# Side-chain replacements in a minibinder against an SCP domain protein

A tyrosine in a proline-rich loop is the landmark of this site on an SCP domain-containing protein from the willistoni subgroup. Nearby, the target presents histidines on its strands, along with phenylalanines and aspartates. A 68-residue minibinder faces this surface with its first two helices.

Target sequence: MIPGVFASVEEDILNEHNRLRRLHRSPDLQLVPYVPDQVHSAANNITEEDKEPPYVRDFPLSVCKTLGDPVKCVQQWYDGVKDYDFDNPGFSDETKYFTALIWKASNHVAVLTKTNQISKNKYVFAFYHPLGNIDGKFKENVPRLNG

Starting binder: SLADNIERFLSAADYEEMSAMQLERVREMIKGLLILFRRKHSEEEFRELLERLSGLLKKFLEAYEAKR

Structure prediction before any mutation:
């Protein structure tokens, strides 16, 4: 237990990641207490523009907009499991957040939350280390559901 | 333990395959993990961690400087 290092919402987001990762036999993640400056800048721009930008494969950042509980963003990212073809693994826009969430080789996550002050939309961001969604590595890093 | 997890973080990546931008992000994350450790442990334990990680940190710094 590392009390007082992370905000309660960040721990809840981590715990939901790890619950879902265990369904796929992916190892638990740990939080990183510092968010890289480039991630902060991207998060600020996305929040201020109030819409998700096109996904950048070289700088993958998981993004969720919500008016509700930020932890539900992890479930929203996971919803891509419904569209993922485990027999034909690979990248798609529909499953990118699911595969990044489950990515077996990732072992840390940096989490950031922000709120647009006009719309009141909440944004949750996740940045994983090592990065996921690498072409040719989906089969080994996105295991089927356990069980 | 947290020390094992930090060592795993440093050991997991192939730094020579990373871009300068990716290495800068790793540097920031290493800093965050070390600060976390220092907050939860004694100064002696932190010194022991730095000695334990010295080879891994040197390898990272060499890759980081080579790409700048």
């Amino acid at each position: 237990m590392i009390p007082g290092v992370f905000a309660s919402v960040e721990e809840d987001i981590l715990n939901e990641h790890n619950r879902l990762r265990r369904l796929h036999r992916s190892p638990d993640l740990q939080l990183v207490p510092y968010v890289p400056d480039q991630v902060h800048s991207a998060a600020n721009n996305i929040t201020e523009e109030d819409k998700e930008p096109p996904y950048v494969r070289d700088f993958p950042l998981s993004v969720c907009k919500t008016l509700g509980d930020p932890v539900k963003c992890v479930q929203q990212w996971y919803d891509g499991v419904k569209d993922y073809d485990f027999d034909n693994p690979g990248f798609s826009d529909e499953t990118k957040y699911f595969t990044a969430l489950i990515w077996k080789a990732s072992n840390h996550v940096a989490v950031l939350t922000k709120t647009n002050q006009i719309s009141k939309n909440k944004y949750v961001f996740a940045f994983y280390h090592p990065l996921g969604n690498i072409d040719g590595k989906f089969k080994e890093n996105v295991p089927r559901l356990n069980g | 333990s947290l020390a094992d997890n930090i060592e795993r973080f440093l050991s997991a990546a192939d730094y020579e395959e990373m871009s300068a931008m990716q290495l800068e992000r790793v540097r920031e994350m290493i800093k965050g993990l070390l600060i976390l450790f220092r907050r939860k442990h004694s100064e002696e334990e932190f010194r022991e961690l730095l000695e334990r990680l010295s080879g891994l940190l040197k390898k990272f710094l060499e890759a980081y400087e080579a790409k700048r």

Every structure and every verdict on binding here comes from computation, with no experimental measurement behind it. Each step makes one or two replacements in the working design, meaning the best variant so far, and is judged against it.

Step 1. R39M exchanges a charged side chain on binder helix 2 for a nonpolar one, where the arginine only grazes target Y34. The replacement is predicted to diminish binding, so R39 stays. The variant cannot be placed reliably on the target, and so slight a contact does not explain why.

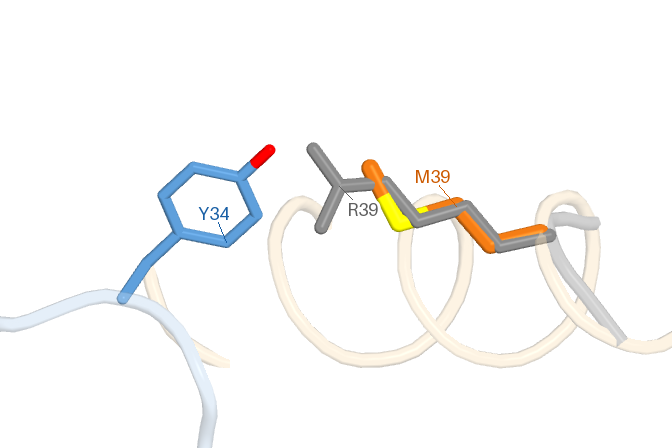
R39M beside target Y34, overlaid on the earlier pose, with the old side chain gray, the new one orange and the target blue. Here and below, any dashes link polar atoms that lie close in one sampled model; the description keeps to bonds found in a majority of the models.

Step 2. L36V shortens a helix 2 leucine that rests against target P33. This is predicted to be beneficial, and V36 enters the working design. The valine lightly brushes target P33 and Y34, while binder R8 gains contact with target N107 and H108 and binder R25 leaves target P36. A smaller side chain may let the helices settle differently against the site.

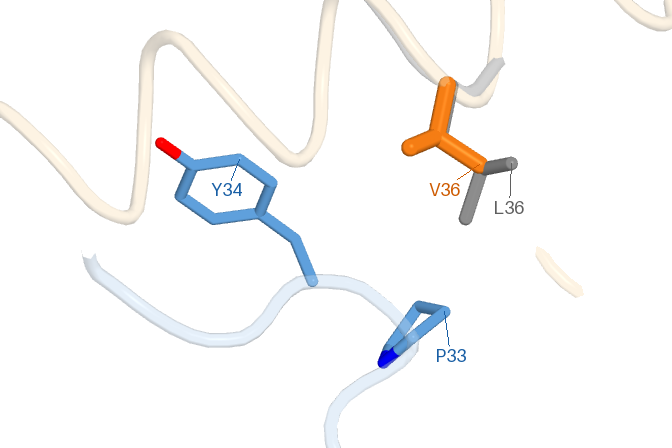
L36V with target P33 and Y34, the old binder overlaid on the new pose.

Step 3. Q22F puts an aromatic ring in place of a helix 2 glutamine that hydrogen-bonds to target D58 and lies against L131. The prediction is that this is harmful, and the glutamine is kept. No dependable binding arrangement emerges. A bulky nonpolar ring probably suits the neighborhood of an aspartate less well than a polar amide does.

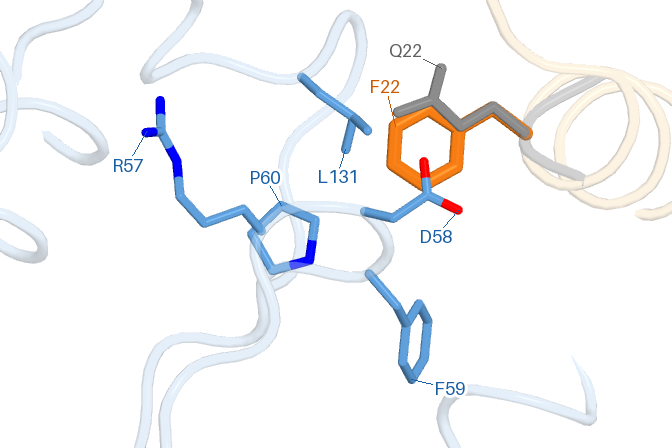
Q22F overlaid on the earlier pose, near target D58, F59 and L131.

Step 4. A13W acts on a binder loop, where the alanine's methyl group touches target P130. It is predicted to be strongly deleterious and is dropped. The modelled complex becomes uncertain, perhaps because an indole ring cannot fit where the loop approaches the target so closely.

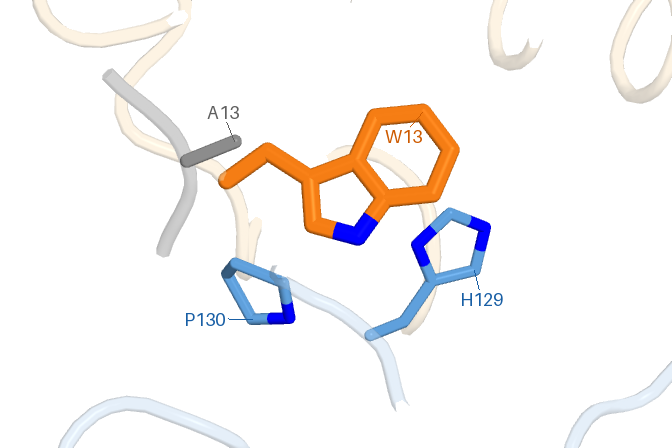
A13W with target H129 and P130.

Step 5. E28K reverses a charge on helix 2. The glutamate hydrogen-bonds to target Y34 and the backbone of D37 and leans on P36, but it also lies near the negative side chain of D37. The reversal is predicted to diminish binding, and E28 remains. With lysine, the binder has no well-defined position. The glutamate's hydrogen bonds may be worth more than relief from charge repulsion.

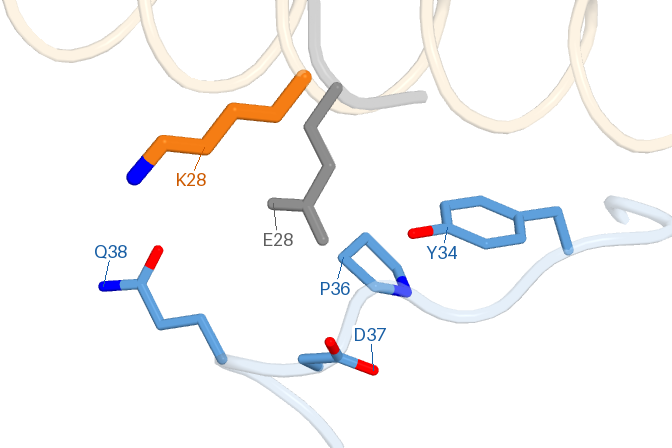
E28K among target Y34, P36, D37 and Q38.

Step 6. S19H/E28L changes a binder loop serine that hydrogen-bonds to target D58, together with the glutamate that engages Y34, P36 and D37. The pair is predicted to be harmful, and neither is retained. H19 finds no lasting partner, L28 only skims target Y34 and Q38, and binder R25 loses its hydrogen bond to the D58 backbone. Lost polar contacts are a plausible cause, though the two effects cannot be separated.

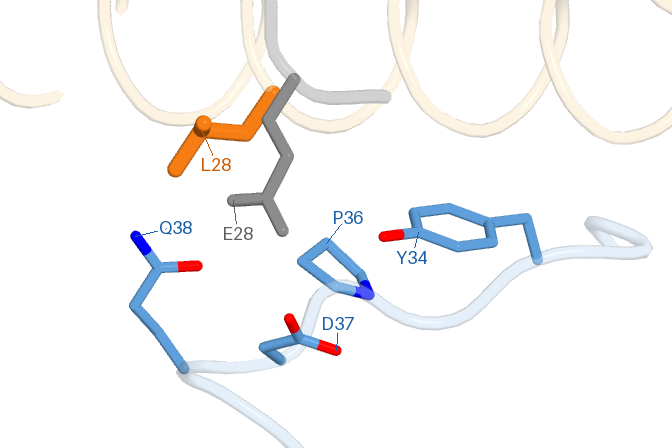
E28L among target Y34, P36, D37 and Q38.

Step 7. F9Y/M29W enlarges a residue on each helix. Binder F9 lies against target H108 and H129, with a backbone hydrogen bond to H129, while M29 covers target V32, P36 and F127. Together they are predicted to be deleterious, leaving the working design unchanged. Both new residues preserve those contacts, Y9 adds a hydrogen bond to H129, and W29 adds a backbone hydrogen bond to target Y34. However, binder E28 loses its hold on P36 and D37, suggesting that the added bulk displaces a neighbor.

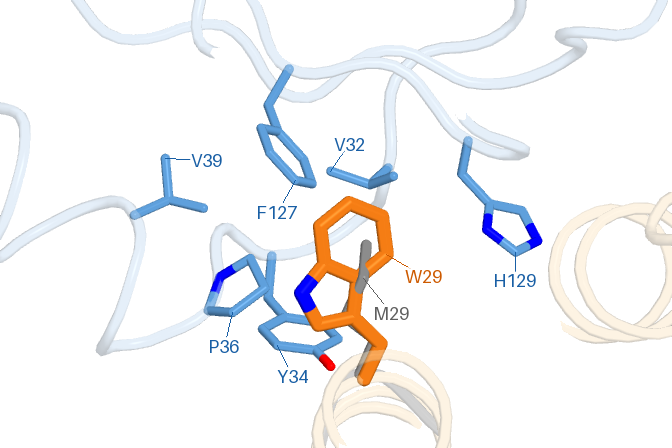
M29W with target V32, Y34, P36, F127 and H129.

Step 8. G32M adds a long side chain to helix 2, where glycine makes only glancing contact with target Y34. Binding is predicted to diminish sharply, so the glycine stays. The variant has no trustworthy placement. A glycine with little contact can still matter, possibly by leaving room for the target's tyrosine.

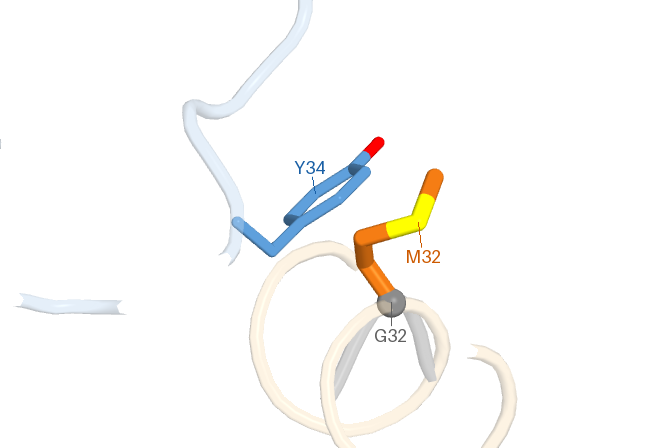
G32M overlaid on the earlier pose, beside target Y34.

Step 9. Q22W/V36W introduces two tryptophans into helix 2, replacing the glutamine that contacts target D58 and L131 and the valine that brushes P33 and Y34. The combination is predicted to be very harmful and is set aside. It yields no convincing complex. Excess bulk would agree with steps 2 and 3, but either replacement could be responsible.

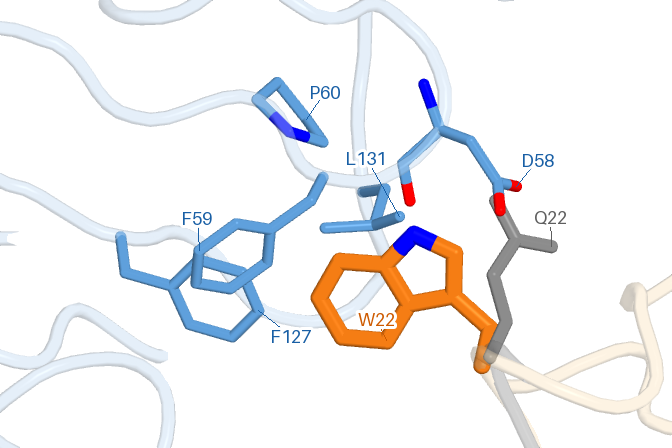
Q22W overlaid on the earlier pose, near target D58, F59, F127 and L131.

Step 10. R25S/G32Q shrinks one helix 2 residue and enlarges another. Binder R25 hydrogen-bonds to target Q38 and the D58 backbone and lies along F59 and F127, while G32 just reaches Y34. A strongly deleterious effect is predicted, and both original residues remain. The variant's position on the target is unresolved. Serine is probably too short to reach the arginine's partners, and glutamine may crowd Y34, although this pair isolates neither effect.

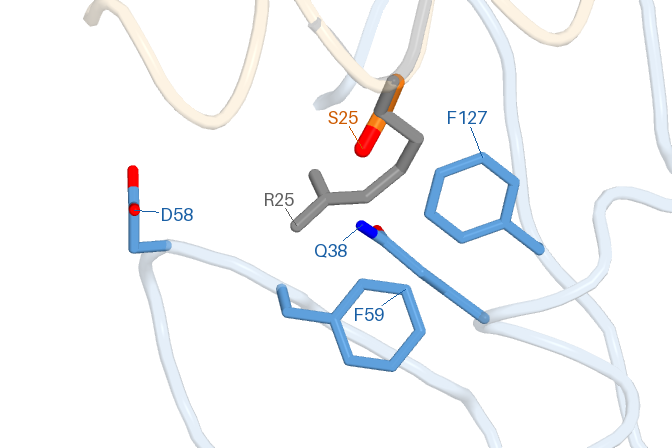
R25S overlaid on the earlier pose, with target Q38, D58, F59 and F127.

Step 11. E28Y places a ring where the binder's glutamate touches target P36 and hydrogen-bonds to Y34 and the D37 backbone. It is predicted to diminish binding and is not adopted. The tyrosine rests on target P36 and Q38 without either hydrogen bond. Binder N5 gains contact with target H108, but binder M29 loses P36. The new packing apparently fails to repay what is lost.

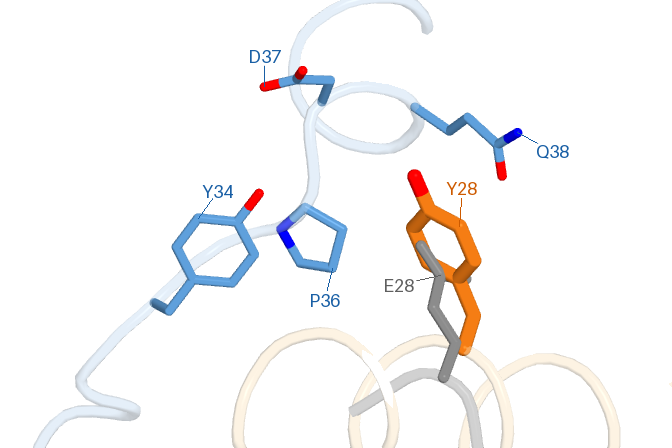
E28Y among target Y34, P36, D37 and Q38.

Step 12. M29L swaps one hydrophobic side chain for another where the binder meets target V32, P36 and F127. This is predicted to be highly deleterious, so M29 is kept. No reliable bound structure results. Methionine is long, flexible and unbranched, and leucine may lack the reach or shape to span the same patch.

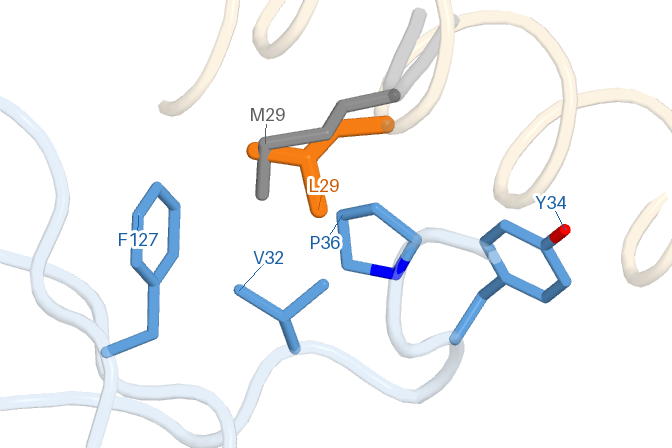
M29L with target V32, Y34, P36 and F127.

Step 13. F9E puts an acid in place of the helix 1 ring that lies against target H108 and H129. The replacement is predicted to be very harmful and is discarded. The binder no longer docks in a credible way. Although histidines can pair with carboxylates, these seem to favor a broad aromatic surface.

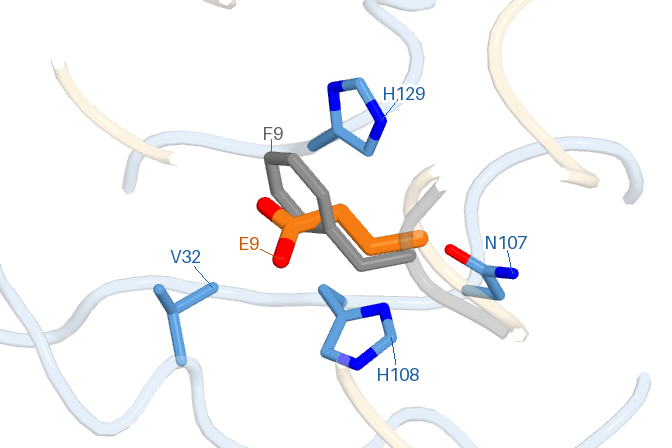
F9E overlaid on the earlier pose, with target V32, N107, H108 and H129.

Step 14. F9N replaces the same ring, against the same target histidines, with a small neutral amide. Predicted binding diminishes greatly, and F9 stays. Again the complex is poorly defined. Since charged and neutral replacements both fare badly, loss of the ring is a likelier explanation than charge alone.

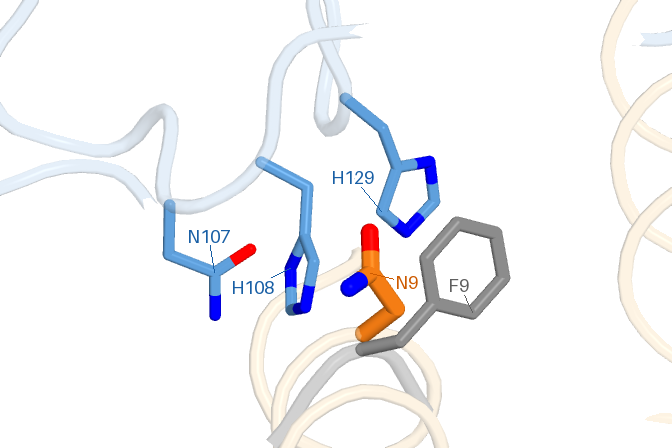
F9N overlaid on the earlier pose, with target N107, H108 and H129.

Step 15. Q22N removes one methylene from the binder glutamine that hydrogen-bonds to target D58 and touches L131. It is predicted to boost binding, and N22 joins V36 in the working design. The asparagine keeps L131 but gives up the hydrogen bond. Binder N5, F9 and R25 gain contacts with target Q30, V32 and P36, respectively, while N5 loses hydrogen bonds to L31 and H108 and binder R8 leaves Q30. The benefit may come from a small shift across the whole interface.

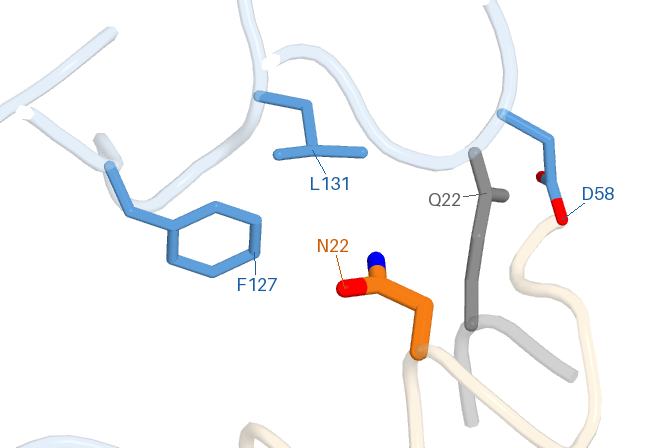
Q22N with target D58, F127 and L131.

Step 16. N22Q/L33F restores glutamine where asparagine touches target L131, and enlarges a helix 2 leucine that rests on target P33. The pair is predicted to be helpful, and both are carried forward. Q22 contacts L131, F33 spans target V32 and P33, and binder R8 gains a hydrogen bond to target Q30, although binder E28 leaves P36. This variant differs from the working design of step 2 only by L33F, so its advantage over that design belongs to the phenylalanine, probably through wider coverage of the loop.

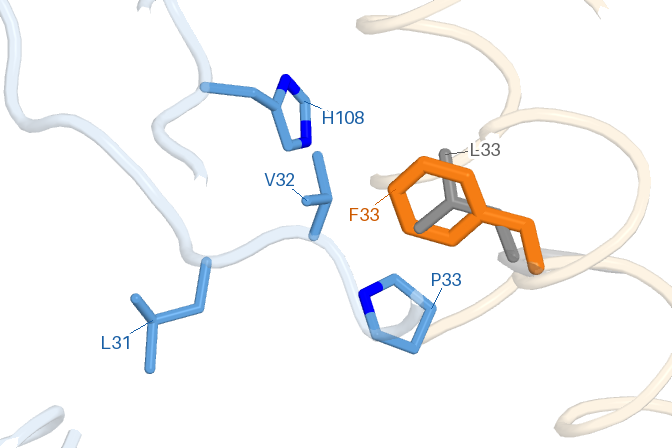
L33F with target L31, V32, P33 and H108.

Step 17. F33I substitutes a branched aliphatic side chain for the binder ring covering target V32 and P33. It is predicted to be strongly deleterious, and F33 remains. Of those two partners, isoleucine reaches only P33. Binder R25, M29 and V36 also lose contact with target Q38, H129 and P33, respectively. New contacts elsewhere, including a salt bridge from binder E17 to target K137, appear unable to offset the poorer central packing.

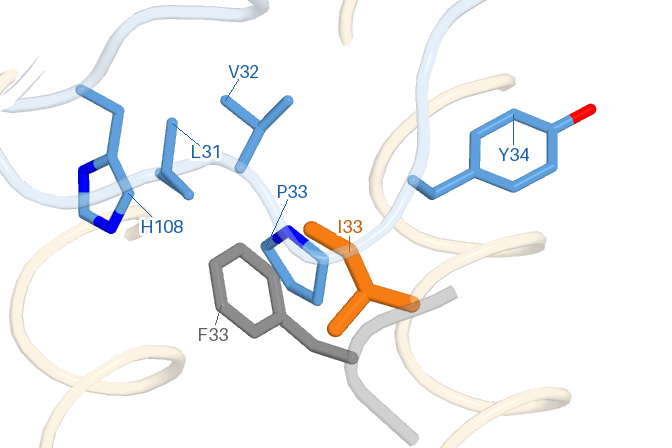
F33I with target L31, V32, P33, Y34 and H108.

Step 18. R25F/E28N removes two charges from helix 2. The arginine contacts target P36, Q38, F59 and F127 and hydrogen-bonds to Q38 and the D58 backbone. The glutamate touches target Y34 and D37 and hydrogen-bonds to the D37 backbone. The change is predicted to be harmful, and neither replacement is kept. F25 retains the packing partners without the hydrogen bonds, while N28 touches Y34 and P36 and preserves the bond to D37. The arginine's missing hydrogen bonds are a reasonable suspect, but E28N may contribute.

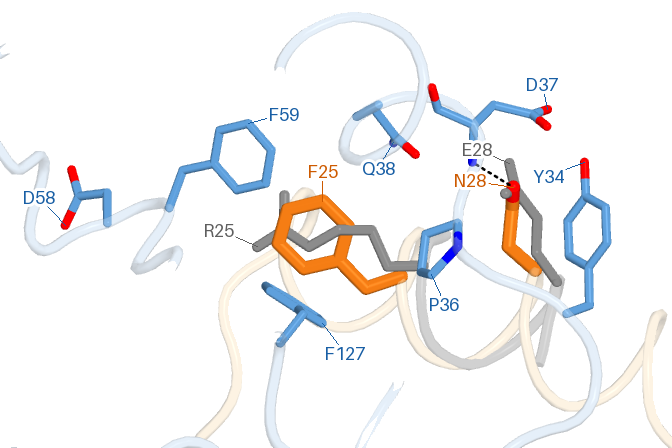
R25F/E28N with target Y34, P36, D37, Q38, D58, F59 and F127.

Step 19. M21Y/F33K alters a helix 2 methionine that scarcely reaches target Q38, along with the phenylalanine over V32 and P33. The pair is predicted to diminish binding severely and is rejected. No clear binding mode is found. Placing a charged lysine on a nonpolar patch is a likely cost, although the tyrosine's share is unknown.

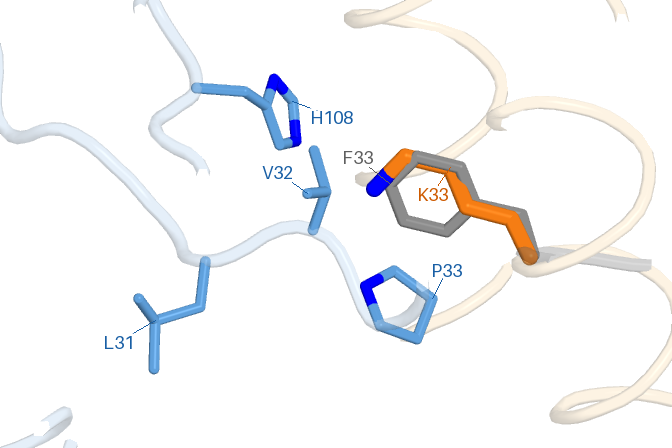
F33K overlaid on the earlier pose, with target L31, V32, P33 and H108.

The best design overall is that of step 16, which differs from the start by L33F/L36V. It is predicted to bind far better than the starting binder, and its interface is modelled with confidence.

Final binder: SLADNIERFLSAADYEEMSAMQLERVREMIKGFLIVFRRKHSEEEFRELLERLSGLLKKFLEAYEAKR

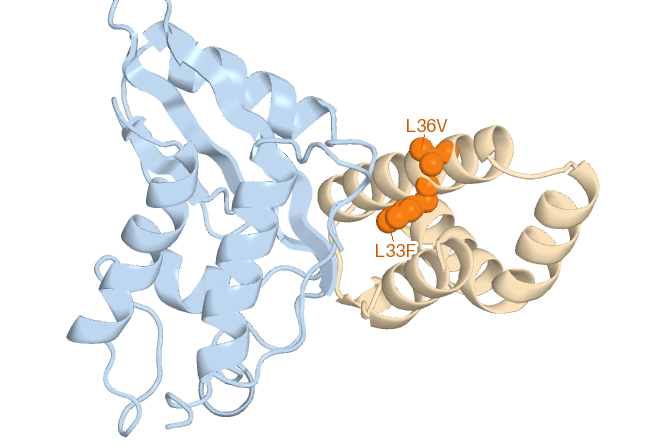
The final complex, with the target pale blue, the binder pale orange and the side chains of L33F/L36V as orange spheres.

The predictions favor a binder that covers the target's V32 to P36 loop and the neighboring histidines with well-fitted nonpolar side chains. That means phenylalanine at binder position 9 against target V32, H108 and H129, methionine at 29 across V32, P36 and H129, and phenylalanine at 33 over V32 and P33. Shape seems to matter as much as hydrophobicity, since leucine at 29 and isoleucine at 33 both fare badly.

Around this center, the predictions favor side chains that both pack and hydrogen-bond. Binder R25 lies along target F59 and F127 while bonding to Q38 and the D58 backbone, and binder E28 bonds to the D37 backbone despite the nearby like charge. On helix 1, N5 and R8 add contacts with target Q30, N107 and H108, though neither is varied here.

Elsewhere, modest size is preferred in the binder: alanine at 13, glycine at 32, valine at 36 and an amide at 22. The changes to avoid, by these predictions, are bulky residues at those positions, small polar or acidic residues at 9, methionine in place of R39, and replacements that give up the hydrogen bonds at 25 and 28.